Nanobody substitutions against an HxlR family transcriptional regulator

The target is an HxlR family transcriptional regulator from Sphingobacterium sp. Ag1.

Target sequence: MVSDFLFVLNGKWKLPILISLRFENKRFSEISKSIPGITERMLSKELRFLELNNLIKRTIYGNYPVRIEYEITEHGKTLDLVLLELKKWAQKHGEILFDSDC

Starting nanobody (VHH), numbered sequentially like the target: QVQLVESGGGLVQAGGSLRLSCTASGRTFSDLDFAWFRQAPGKERDRVSAILNIGDNKWYHDSVKGRFTISRDNAKNTVYLQMNSLKPEDTAVYYCAAAEYGDDFDADDMDYWGQGTQVTVSS

Here is the predicted structure of the unmutated complex.
Amino acid sequence: MVSDFLFVLNGKWKLPILISLRFENKRFSEISKSIPGITERMLSKELRFLELNNLIKRTIYGNYPVRIEYEITEHGKTLDLVLLELKKWAQKHGEILFDSDC
Amino acid sequence: QVQLVESGGGLVQAGGSLRLSCTASGRTFSDLDFAWFRQAPGKERDRVSAILNIGDNKWYHDSVKGRFTISRDNAKNTVYLQMNSLKPEDTAVYYCAAAEYGDDFDADDMDYWGQGTQVTVSS
């Protein structure tokens, strides 16, 4: 149960990626720029893992140019309340420890 | 390293059908997205169809929608392009190409290319 959750969302990149997609970053380059420190190789690997776990999907658009967009699946959206509460907790935690975090 | 080999090209009358095959050797077939390109004489290489490694994500150029079908068989490491209702305008060298996850399907983004197979549609 909890170990299955940790397996799917393990590491430092998966949650930031899901959060980035919730802020309407849809293109690979947009997601990459939104996450300080992530390399394109890391992002590619993490996105593939998330897609294999049915948390995100790719959609192909256009003719010239052909574009790939990333979005959270309906299954991935079931994590929305969890992600929101984690963000609230993290913000409050930073305020308590450092008296600064926005 | 991945090597791509196309087969199934040839001469066919207008209205006919051909099935192109692209067999990948080396590692990581299931990790790759695939596309078919074609190059008519005197023209640039153009996208025909694409298939992603996960799900049923397929794409077709408007000029081939409803006539061409892309598919993949992971057990055989093979991508297919079924071409129906062929027209003389479909005459070209057809290329199989593959890219790692995350790339768009521009010719400049493809990591691996086959040698091509000629398709000729007579009127």
């Amino acid at each position: 149960m909890v170990s299955d959750f940790l397996f799917v969302l393990n590491g430092k990149w998966k949650l930031p990626i899901l959060i980035s997609l919730r802020f309407e970053n849809k293109r690979f380059s947009e997601i990459s720029k939104s996450i300080p420190g992530i390399t394109e190789r890391m992002l590619s690997k993490e996105l593939r893992f998330l897609e294999l776990n049915n948390l995100i999907k790719r959609t192909i658009y256009g003719n010239y140019p052909v574009r790939i967009e990333y979005e959270i699946t309906e299954h991935g959206k079931t994590l929305d309340l969890v992600l929101l509460e984690l963000k609230k907790w993290a913000q409050k935690h930073g305020e308590i420890l450092f008296d600064s975090d926005c | 390293q991945v090597q791509l080999v196309e087969s199934g090209g040839g001469l066919v009358q207008a209205g006919g059908s051909l099935r192109l095959s692209c067999t990948a050797s080396g590692r990581t077939f299931s990790d790759l997205d695939f596309a078919w390109f074609r190059q008519a004489p005197g023209k640039e290489r153009d996208r025909v169809s694409a298939i992603l490694n996960i799900g049923d994500n397929k794409w077709y150029h408007d000029s081939v929608k409803g006539r061409f079908t892309i598919s993949r068989d992971n057990a055989k490491n093979t991508v297919y392009l079924q071409m129906n209702s062929l027209k003389p305008e479909d005459t070209a060298v057809y290329y199989c190409a593959a890219a790692e996850y995350g790339d768009d399907f521009d010719a400049d983004d493809m990591d691996y290319w086959g040698q091509g197979t000629q398709v000729t549609v007579s009127s």

Every structure here, and every gain, loss or tie, is computed rather than measured.

Mutant 1. The starting nanobody receives lysine in place of Asp33, serine in place of Tyr101 and tyrosine in place of Asp103. Asp33 forms a salt bridge with target Arg58, while Asp103 only grazes target Ile68. Tyr101 packs against target Leu47, Arg48, Arg58 and Tyr70 and hydrogen-bonds to Ser44 and Glu51. Predicted affinity decreases, and no reliable pose emerges. Putting a positive charge beside Arg58 and removing a well-packed ring are both plausible causes.

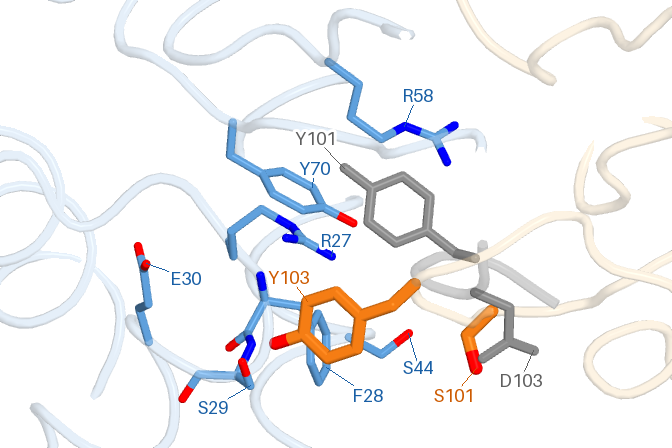
Tyr103 and Ser101 laid onto the earlier pose near target Arg27, Phe28, Ser44, Arg58 and Tyr70, with old side chains gray, new ones orange and target residues blue. Here and below, any dashes link polar atoms that lie close in one sampled model; the description keeps to bonds found in a majority of the models.

Mutant 2. Arginine goes in place of Asn57, which hydrogen-bonds to the backbone of target Arg58, and asparagine in place of Tyr101, whose ring lies among target Leu47, Arg48, Arg58 and Tyr70. The calculation disfavors the pair and leaves the pose uncertain. Asparagine probably cannot cover the surface that tyrosine does, though Arg57 may share the blame.

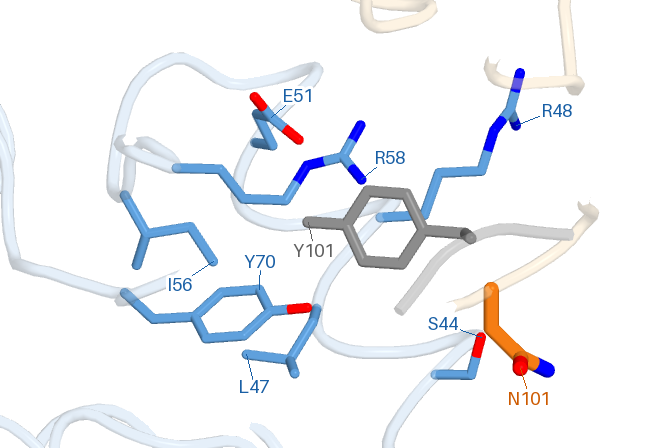
Asparagine in place of Tyr101, laid onto the earlier pose near target Leu47, Arg48, Glu51, Arg58 and Tyr70.

Mutant 3. This mutant has tryptophan in place of Asp33, the partner of target Arg58, and arginine in place of Ile54, which rests on target Glu51 and Leu52. It is inferior by the score, with no dependable model of the complex. The likely costs are a lost charge pair and a charged group on a partly nonpolar patch. The starting design is still the current lead.

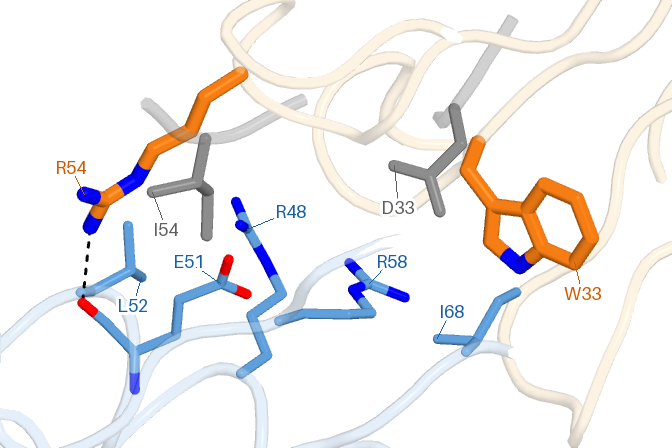
Arg54 and Trp33 with target Arg48, Glu51, Leu52, Arg58 and Ile68.

Mutant 4. Glutamine in place of Tyr101 changes the residue spanning target Leu47, Arg48, Arg58 and Tyr70, and phenylalanine in place of Asp103 changes one that just brushes target Ile68. The combination is predicted to diminish binding and yields no trustworthy pose. Glutamine can hydrogen-bond but, like serine and asparagine, lacks the flat aromatic face that this site seems to use.

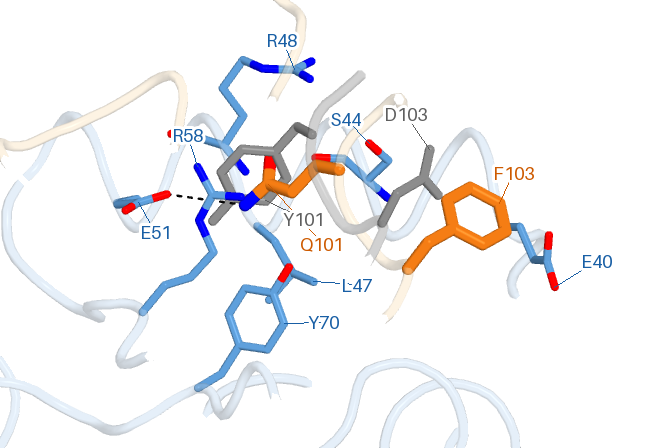
Gln101 and Phe103 with target Ser44, Leu47, Arg48, Glu51, Arg58 and Tyr70.

Mutant 5. Arginine is put in place of Gly55 in CDR2, which has no persistent target contact, and leucine in place of Phe105 in CDR3, which packs on target Ile60 and Ile68. Predicted affinity increases greatly, and this becomes the current lead. Arg55 makes a salt bridge with target Glu51 and a hydrogen bond to its backbone, while Leu105 keeps only Ile68. Nearby, binder Ile54 gains target Arg48, and binder Glu100 bonds to target Ser44. Tyr101 shifts from target Leu47, Arg48 and Glu51 toward Glu40. The new charge pair is an attractive explanation, but the substitutions are not tested apart.

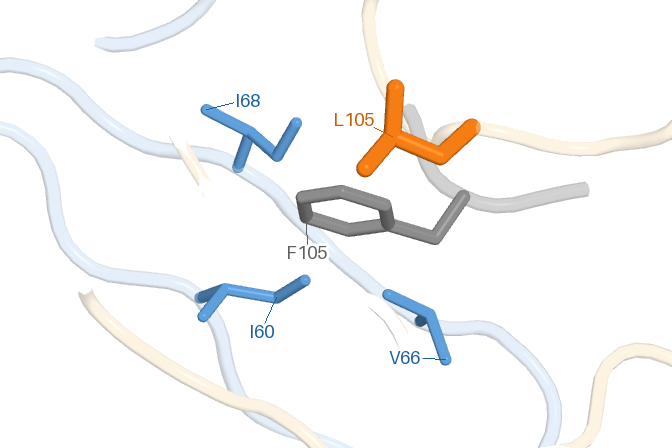
Leucine in place of Phe105, with target Ile60, Val66 and Ile68.

Mutant 6. The current lead takes isoleucine in place of Leu52, which packs on target Arg58 and Ile60, and serine in place of Glu100, which pairs with target Arg41 and hydrogen-bonds through its backbone to Ser44. These are predicted to destabilize the complex substantially. Ile52 keeps the packing and adds target Thr59. Ser100 keeps the backbone bond but loses the salt bridge, and binder Arg55 lets go of the target Glu51 backbone. The lost polar contacts may be responsible, or isoleucine's branching near the backbone may disturb CDR2.

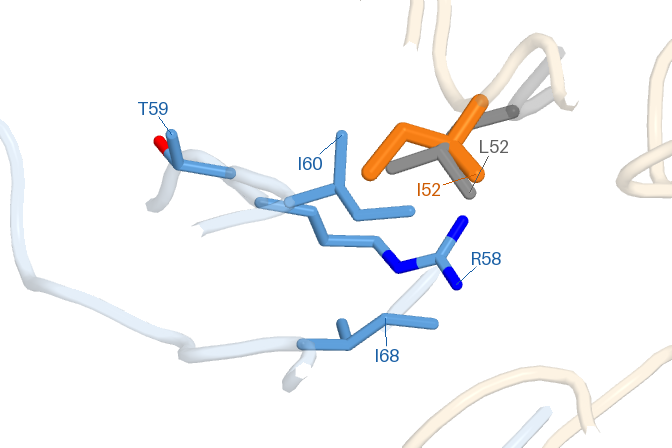
Isoleucine in place of binder Leu52, with target Arg58, Thr59, Ile60 and Ile68.

Mutant 7. Isoleucine stands in place of Asp33, which pairs with target Arg58, and leucine in place of Asp103. In the current lead, Asp103 has a salt bridge with target Arg27 and hydrogen bonds to Arg27, Phe28, Ser29 and Ile68. The mutant is strongly disfavored by the calculation, and its placement is unresolved. Both substitutions take an acid away from a target arginine, so either could account for the loss.

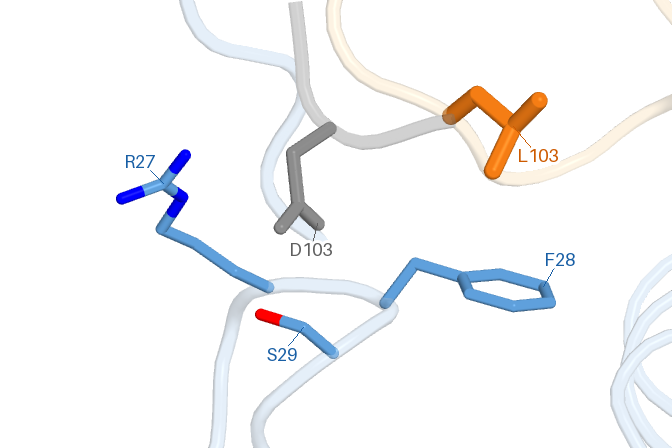
Leucine in place of Asp103, with target Arg27, Phe28 and Ser29.

Mutant 8. Here histidine in place of Asp33 alters the partner of target Arg58, and glutamine in place of Asn53 lengthens a residue now only loosely touching target Arg48, Glu51 and Arg58. Predicted affinity decreases. Both new side chains pack on and hydrogen-bond to Arg58, and Gln53 also reaches Arg48. Binder Leu52 gains target Ile68, while Asp103 loses its backbone bond to target Arg27. Neutral contacts with Arg58 seem a poor trade for a salt bridge.

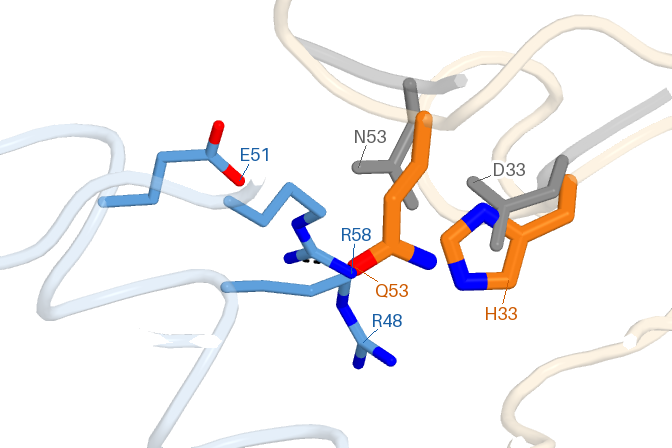
Gln53 and His33 with target Arg48, Glu51 and Arg58.

Mutant 9. The substitutions are arginine in place of Ile54, which sits on target Arg48, Glu51 and Leu52, and tyrosine in place of Asp103, which bonds to target Arg27, Phe28 and Ser29. The result is far inferior by the score, without a credible pose. As in mutant 3, Arg54 may forfeit nonpolar packing and be repelled by target Arg48, although its effect cannot be separated from that of Tyr103.

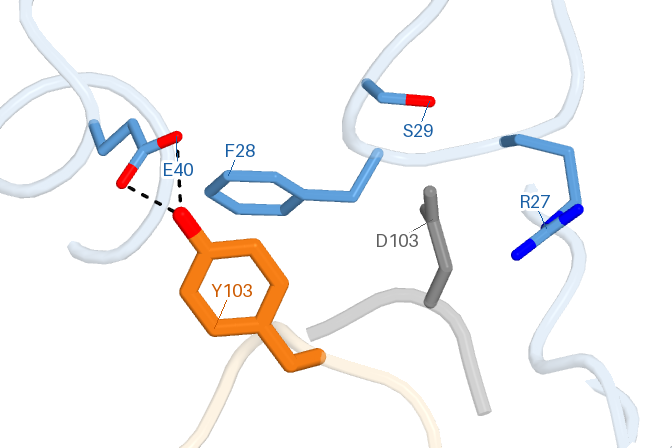
Tyrosine in place of Asp103, with target Arg27, Phe28, Ser29 and Glu40.

Mutant 10. This mutant carries proline in place of Leu52, histidine in place of Asn53 and proline in place of Tyr101. Binder Leu52 lies on target Arg58 and Ile60, Asn53 makes only glancing contact, and Tyr101 in this lead packs on target Phe28, Glu40 and Ser44. The set is predicted to diminish binding sharply, and no convincing pose is found. Proline restricts the backbone and lacks an amide hydrogen, so it could distort both loops while removing their packing.

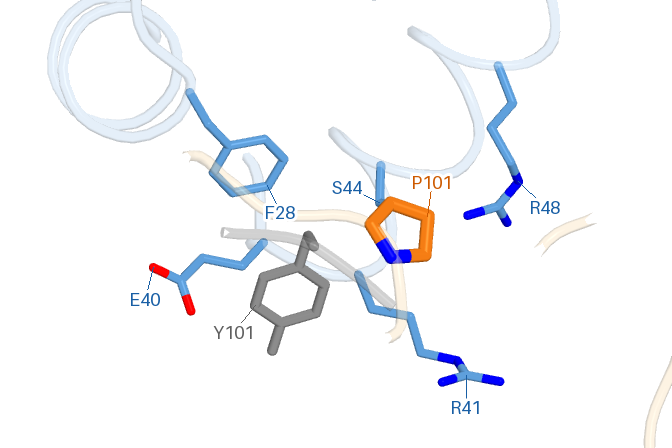
Proline in place of Tyr101, laid onto the earlier pose near target Phe28, Glu40, Arg41, Ser44 and Arg48.

Mutant 11. Tyrosine goes in place of Asp33 and serine in place of Arg55, whose salt bridges are with target Arg58 and Glu51, respectively. Predicted affinity decreases steeply. Tyr33 hydrogen-bonds to target Arg58 and Tyr70 and packs on Arg58 and Ile68, whereas Ser55 hardly reaches the target. Binder Asp104 gains a salt bridge with target Arg27, and Asp103 stops packing on target Ser29. The added contacts apparently cannot make up for the charge pairs removed.

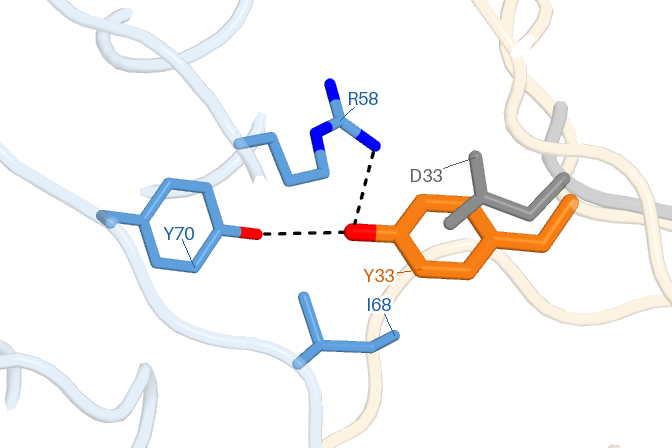
Tyrosine in place of Asp33, with target Arg58, Ile68 and Tyr70.

Mutant 12. Tyrosine in place of Asp33 now comes with aspartate in place of Asn53 and tryptophan in place of Tyr101. The old residues, in order, pair with target Arg58, skim Arg48, Glu51 and Arg58, and pack on Phe28, Glu40 and Ser44. The calculation heavily disfavors the mutant and cannot place it with confidence. An acid at 53 does not rescue this combination, and tryptophan may be too bulky for the tyrosine's site.

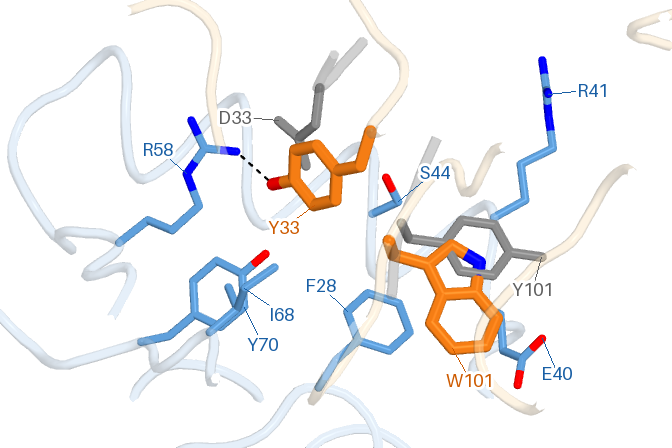
Trp101 and Tyr33 with target Phe28, Glu40, Ser44, Arg58, Ile68 and Tyr70.

Mutant 13. Arginine is placed at Asn57, which bonds to the target Arg58 backbone, with threonine in place of Trp59, which covers target Ile60 and Val66 and bonds to the Gly62 backbone. The pair is predicted to destabilize the complex considerably. Arg57 keeps the backbone bond, packs on Arg58 and pairs with target Glu51, whose backbone binder Arg55 releases. Thr59 keeps Val66 and bonds to target Asn63, but loses Ile60 and Gly62. Binder Asp46, Arg47 and Asp104 gain polar contacts with target Tyr64, Asn63 and Arg27. Losing the broad indole ring probably outweighs these additions, and Arg57 may compete with Arg55.

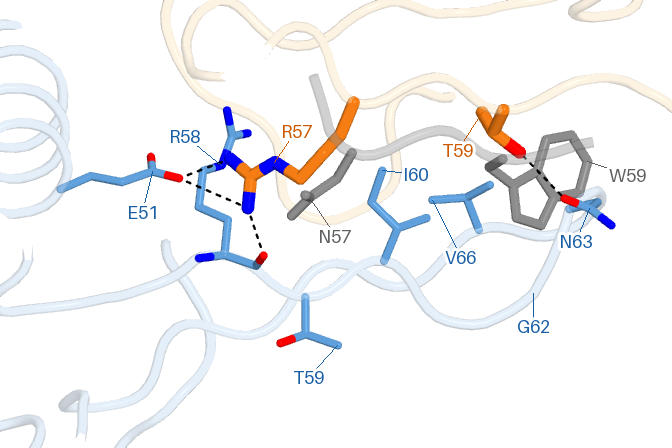
Thr59 and Arg57 with target Glu51, Arg58, Ile60, Gly62, Asn63 and Val66.

Mutant 14. The nanobody takes phenylalanine in place of Leu52, leucine in place of Ile54 and glutamate in place of Asp103. The originals contact target Arg58 and Ile60, the patch around target Leu52, and the stretch from target Arg27 to Ser29, respectively. Predicted affinity decreases by a wide margin, and the pose is unreliable. Each substitution preserves chemical character, which suggests that shape or length matters at one or more of these positions.

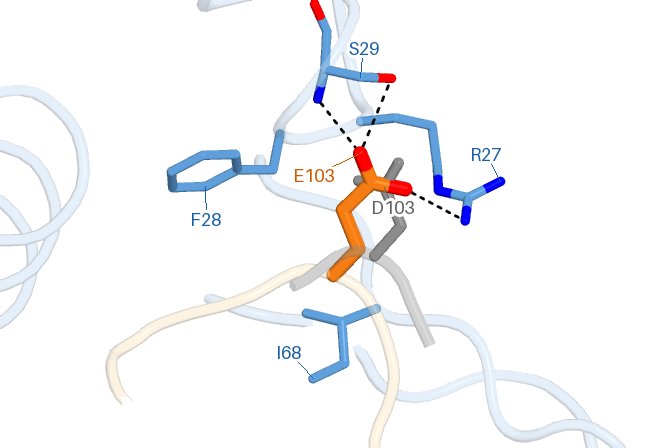
Glutamate in place of Asp103, with target Arg27, Phe28, Ser29 and Ile68.

Mutant 15. CDR2 receives serine in place of Asn53, which skims target Arg48, Glu51 and Arg58, and glycine in place of Asp56, which has no lasting target contact. This is predicted to boost binding and replaces mutant 5 as the current lead. Ser53 only brushes target Glu51 and Arg58, and Gly56 makes no steady contact, so the contacts do not explain the gain. Smaller residues may let the loop settle more easily.

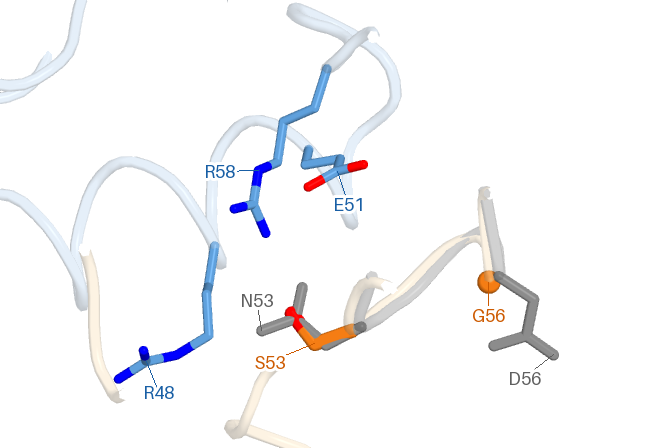
Ser53 and Gly56 with target Arg48, Glu51 and Arg58.

Mutant 16. Histidine goes in place of Glu100, whose backbone bonds to target Ser44, and tryptophan in place of Leu105, which packs on target Ile68. Predicted affinity is essentially unchanged, and mutant 15 remains the current lead. Trp105 spreads across target Ile60, Val66 and Ile68, while His100 loses steady contact. Binder Trp59 gains target Asn63, and Tyr101 trades target Phe28 for Glu51. Gains and losses may cancel, or extra bulk at 105 may simply add little.

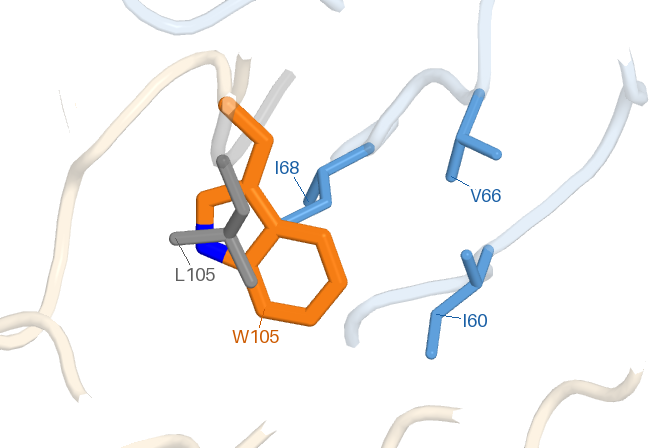
Tryptophan in place of Leu105, with target Ile60, Val66 and Ile68.

Mutant 17. This mutant has glutamate in place of Asp31, tyrosine in place of Leu32 and lysine in place of Asp103. Asp31 meets target Arg48 through packing, a salt bridge and a backbone hydrogen bond. Leu32 has no steady contact, and Asp103 bonds to target Arg27, Phe28, Ser29 and Ile68. The mutant is superior by the score and becomes the current lead. Glu31 retains only the packing, Tyr32 stays off the target, and Lys103 merely grazes Ile68. Elsewhere, the binder Ser53 backbone bonds to target Arg58, and Tyr101 leaves target Phe28 and bonds to the Leu47 backbone. Better seating of these neighbors may explain the gain. Asp103 is dispensable here, which casts more suspicion on the substitutions that accompanied it in mutants 7, 9 and 14.

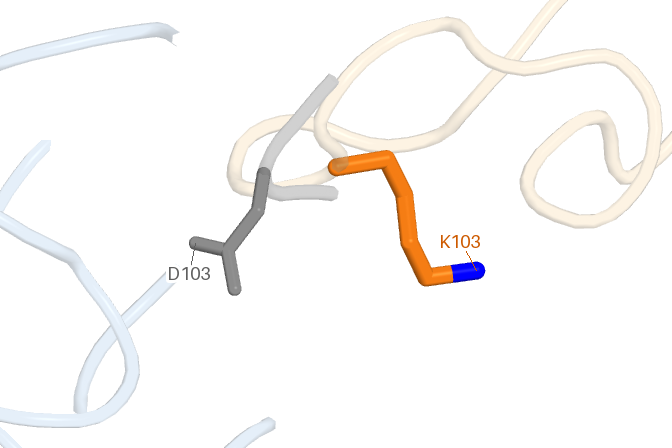
Lysine in place of Asp103, with the old binder laid onto the new pose and no target residue close enough to draw.

Mutant 18. Glycine in place of Glu31 changes a residue that packs on target Arg48, and aspartate in place of Leu105 changes one that packs on target Ile68. The calculation disfavors this mutant. Gly31 loses contact, and Asp105 gives up Ile68 for a salt bridge with target Arg27. Binder Trp59 gains target Tyr61, but Ser53 loses its backbone bond to target Arg58. The new charge pair seems not to repay the lost packing.

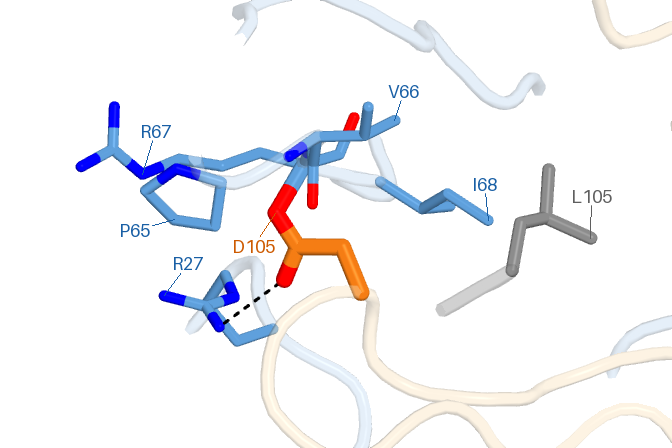
Aspartate in place of Leu105, with the old binder laid onto the new pose near target Arg27, Val66, Arg67 and Ile68.

Mutant 19. Tyrosine in place of Asp33, the partner of target Arg58, is combined with threonine in place of Asp106, which just reaches target Val66. Predicted affinity decreases greatly, and no secure pose remains. Since Asp106 makes so little contact, the lost salt bridge is the likelier cause, though Asp106 could help shape CDR3.

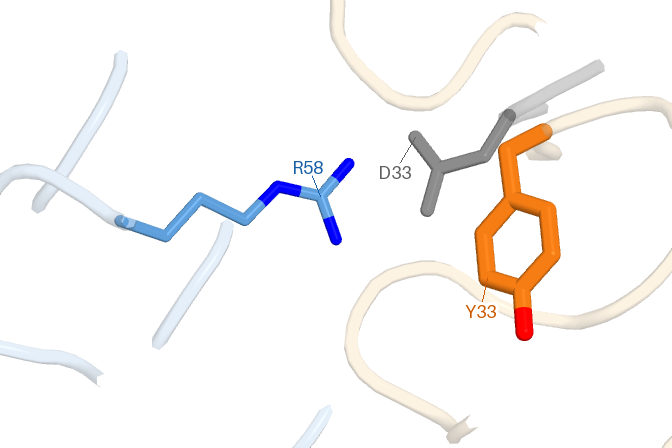
Tyrosine in place of Asp33, with target Arg58.

The best design overall is mutant 17, which has a confidently modelled interface and is far superior to the start by the score. It carries Arg55 and Leu105 from mutant 5, Ser53 and Gly56 from mutant 15, and its own Glu31, Tyr32 and Lys103.

Final sequence: QVQLVESGGGLVQAGGSLRLSCTASGRTFSEYDFAWFRQAPGKERDRVSAILSIRGNKWYHDSVKGRFTISRDNAKNTVYLQMNSLKPEDTAVYYCAAAEYGKDLDADDMDYWGQGTQVTVSS

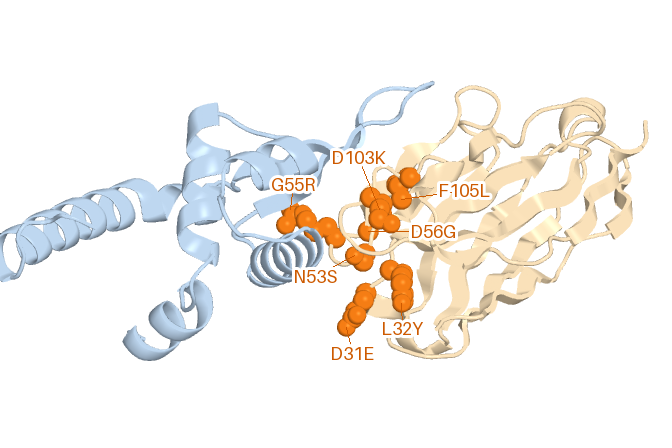
The whole final complex, with the target pale blue, the binder pale orange and side chains that differ from the start as orange spheres.

The predictions favor a binder built around target Arg58. Binder Asp33 supplies the opposite charge, Leu52 and Tyr101 pack against it, and Ser53 and Asn57 add hydrogen bonds. Tyr101 also covers target Leu47, Arg48 and Tyr70 and bonds to Ser44 and Glu51, a job suited to a ring with a hydroxyl. Every mutant that replaces Asp33 or Tyr101 is disfavored, although none tests either alone.

Around this center, the calculations favor isoleucine at binder position 54 against target Arg48, Glu51 and Leu52, and tryptophan at 59 over target Ile60 and Val66. They also favor a nonpolar residue at 105 against target Ile68, where leucine suffices. Small residues at 53 and 56 and arginine at 55 belong to the favored combinations. In the final model, Arg55 packs on target Glu51 and Lys57 and bonds to Asn54, so its reach may matter as well as its charge. At the edges, binder Glu31 packs on target Arg48, Asp104 pairs with target Arg27, and framework Arg47 touches target Val66. Position 103 need not be acidic.

The predictions argue against trading the Asp33 salt bridge for neutral contacts, putting arginine at 54 or 57, shrinking Trp59 or Tyr101, and altering the shape of binder Leu52. Each warning rests on combined substitutions, but together they favor keeping the central charge pair and the packing around it over adding contacts at the rim.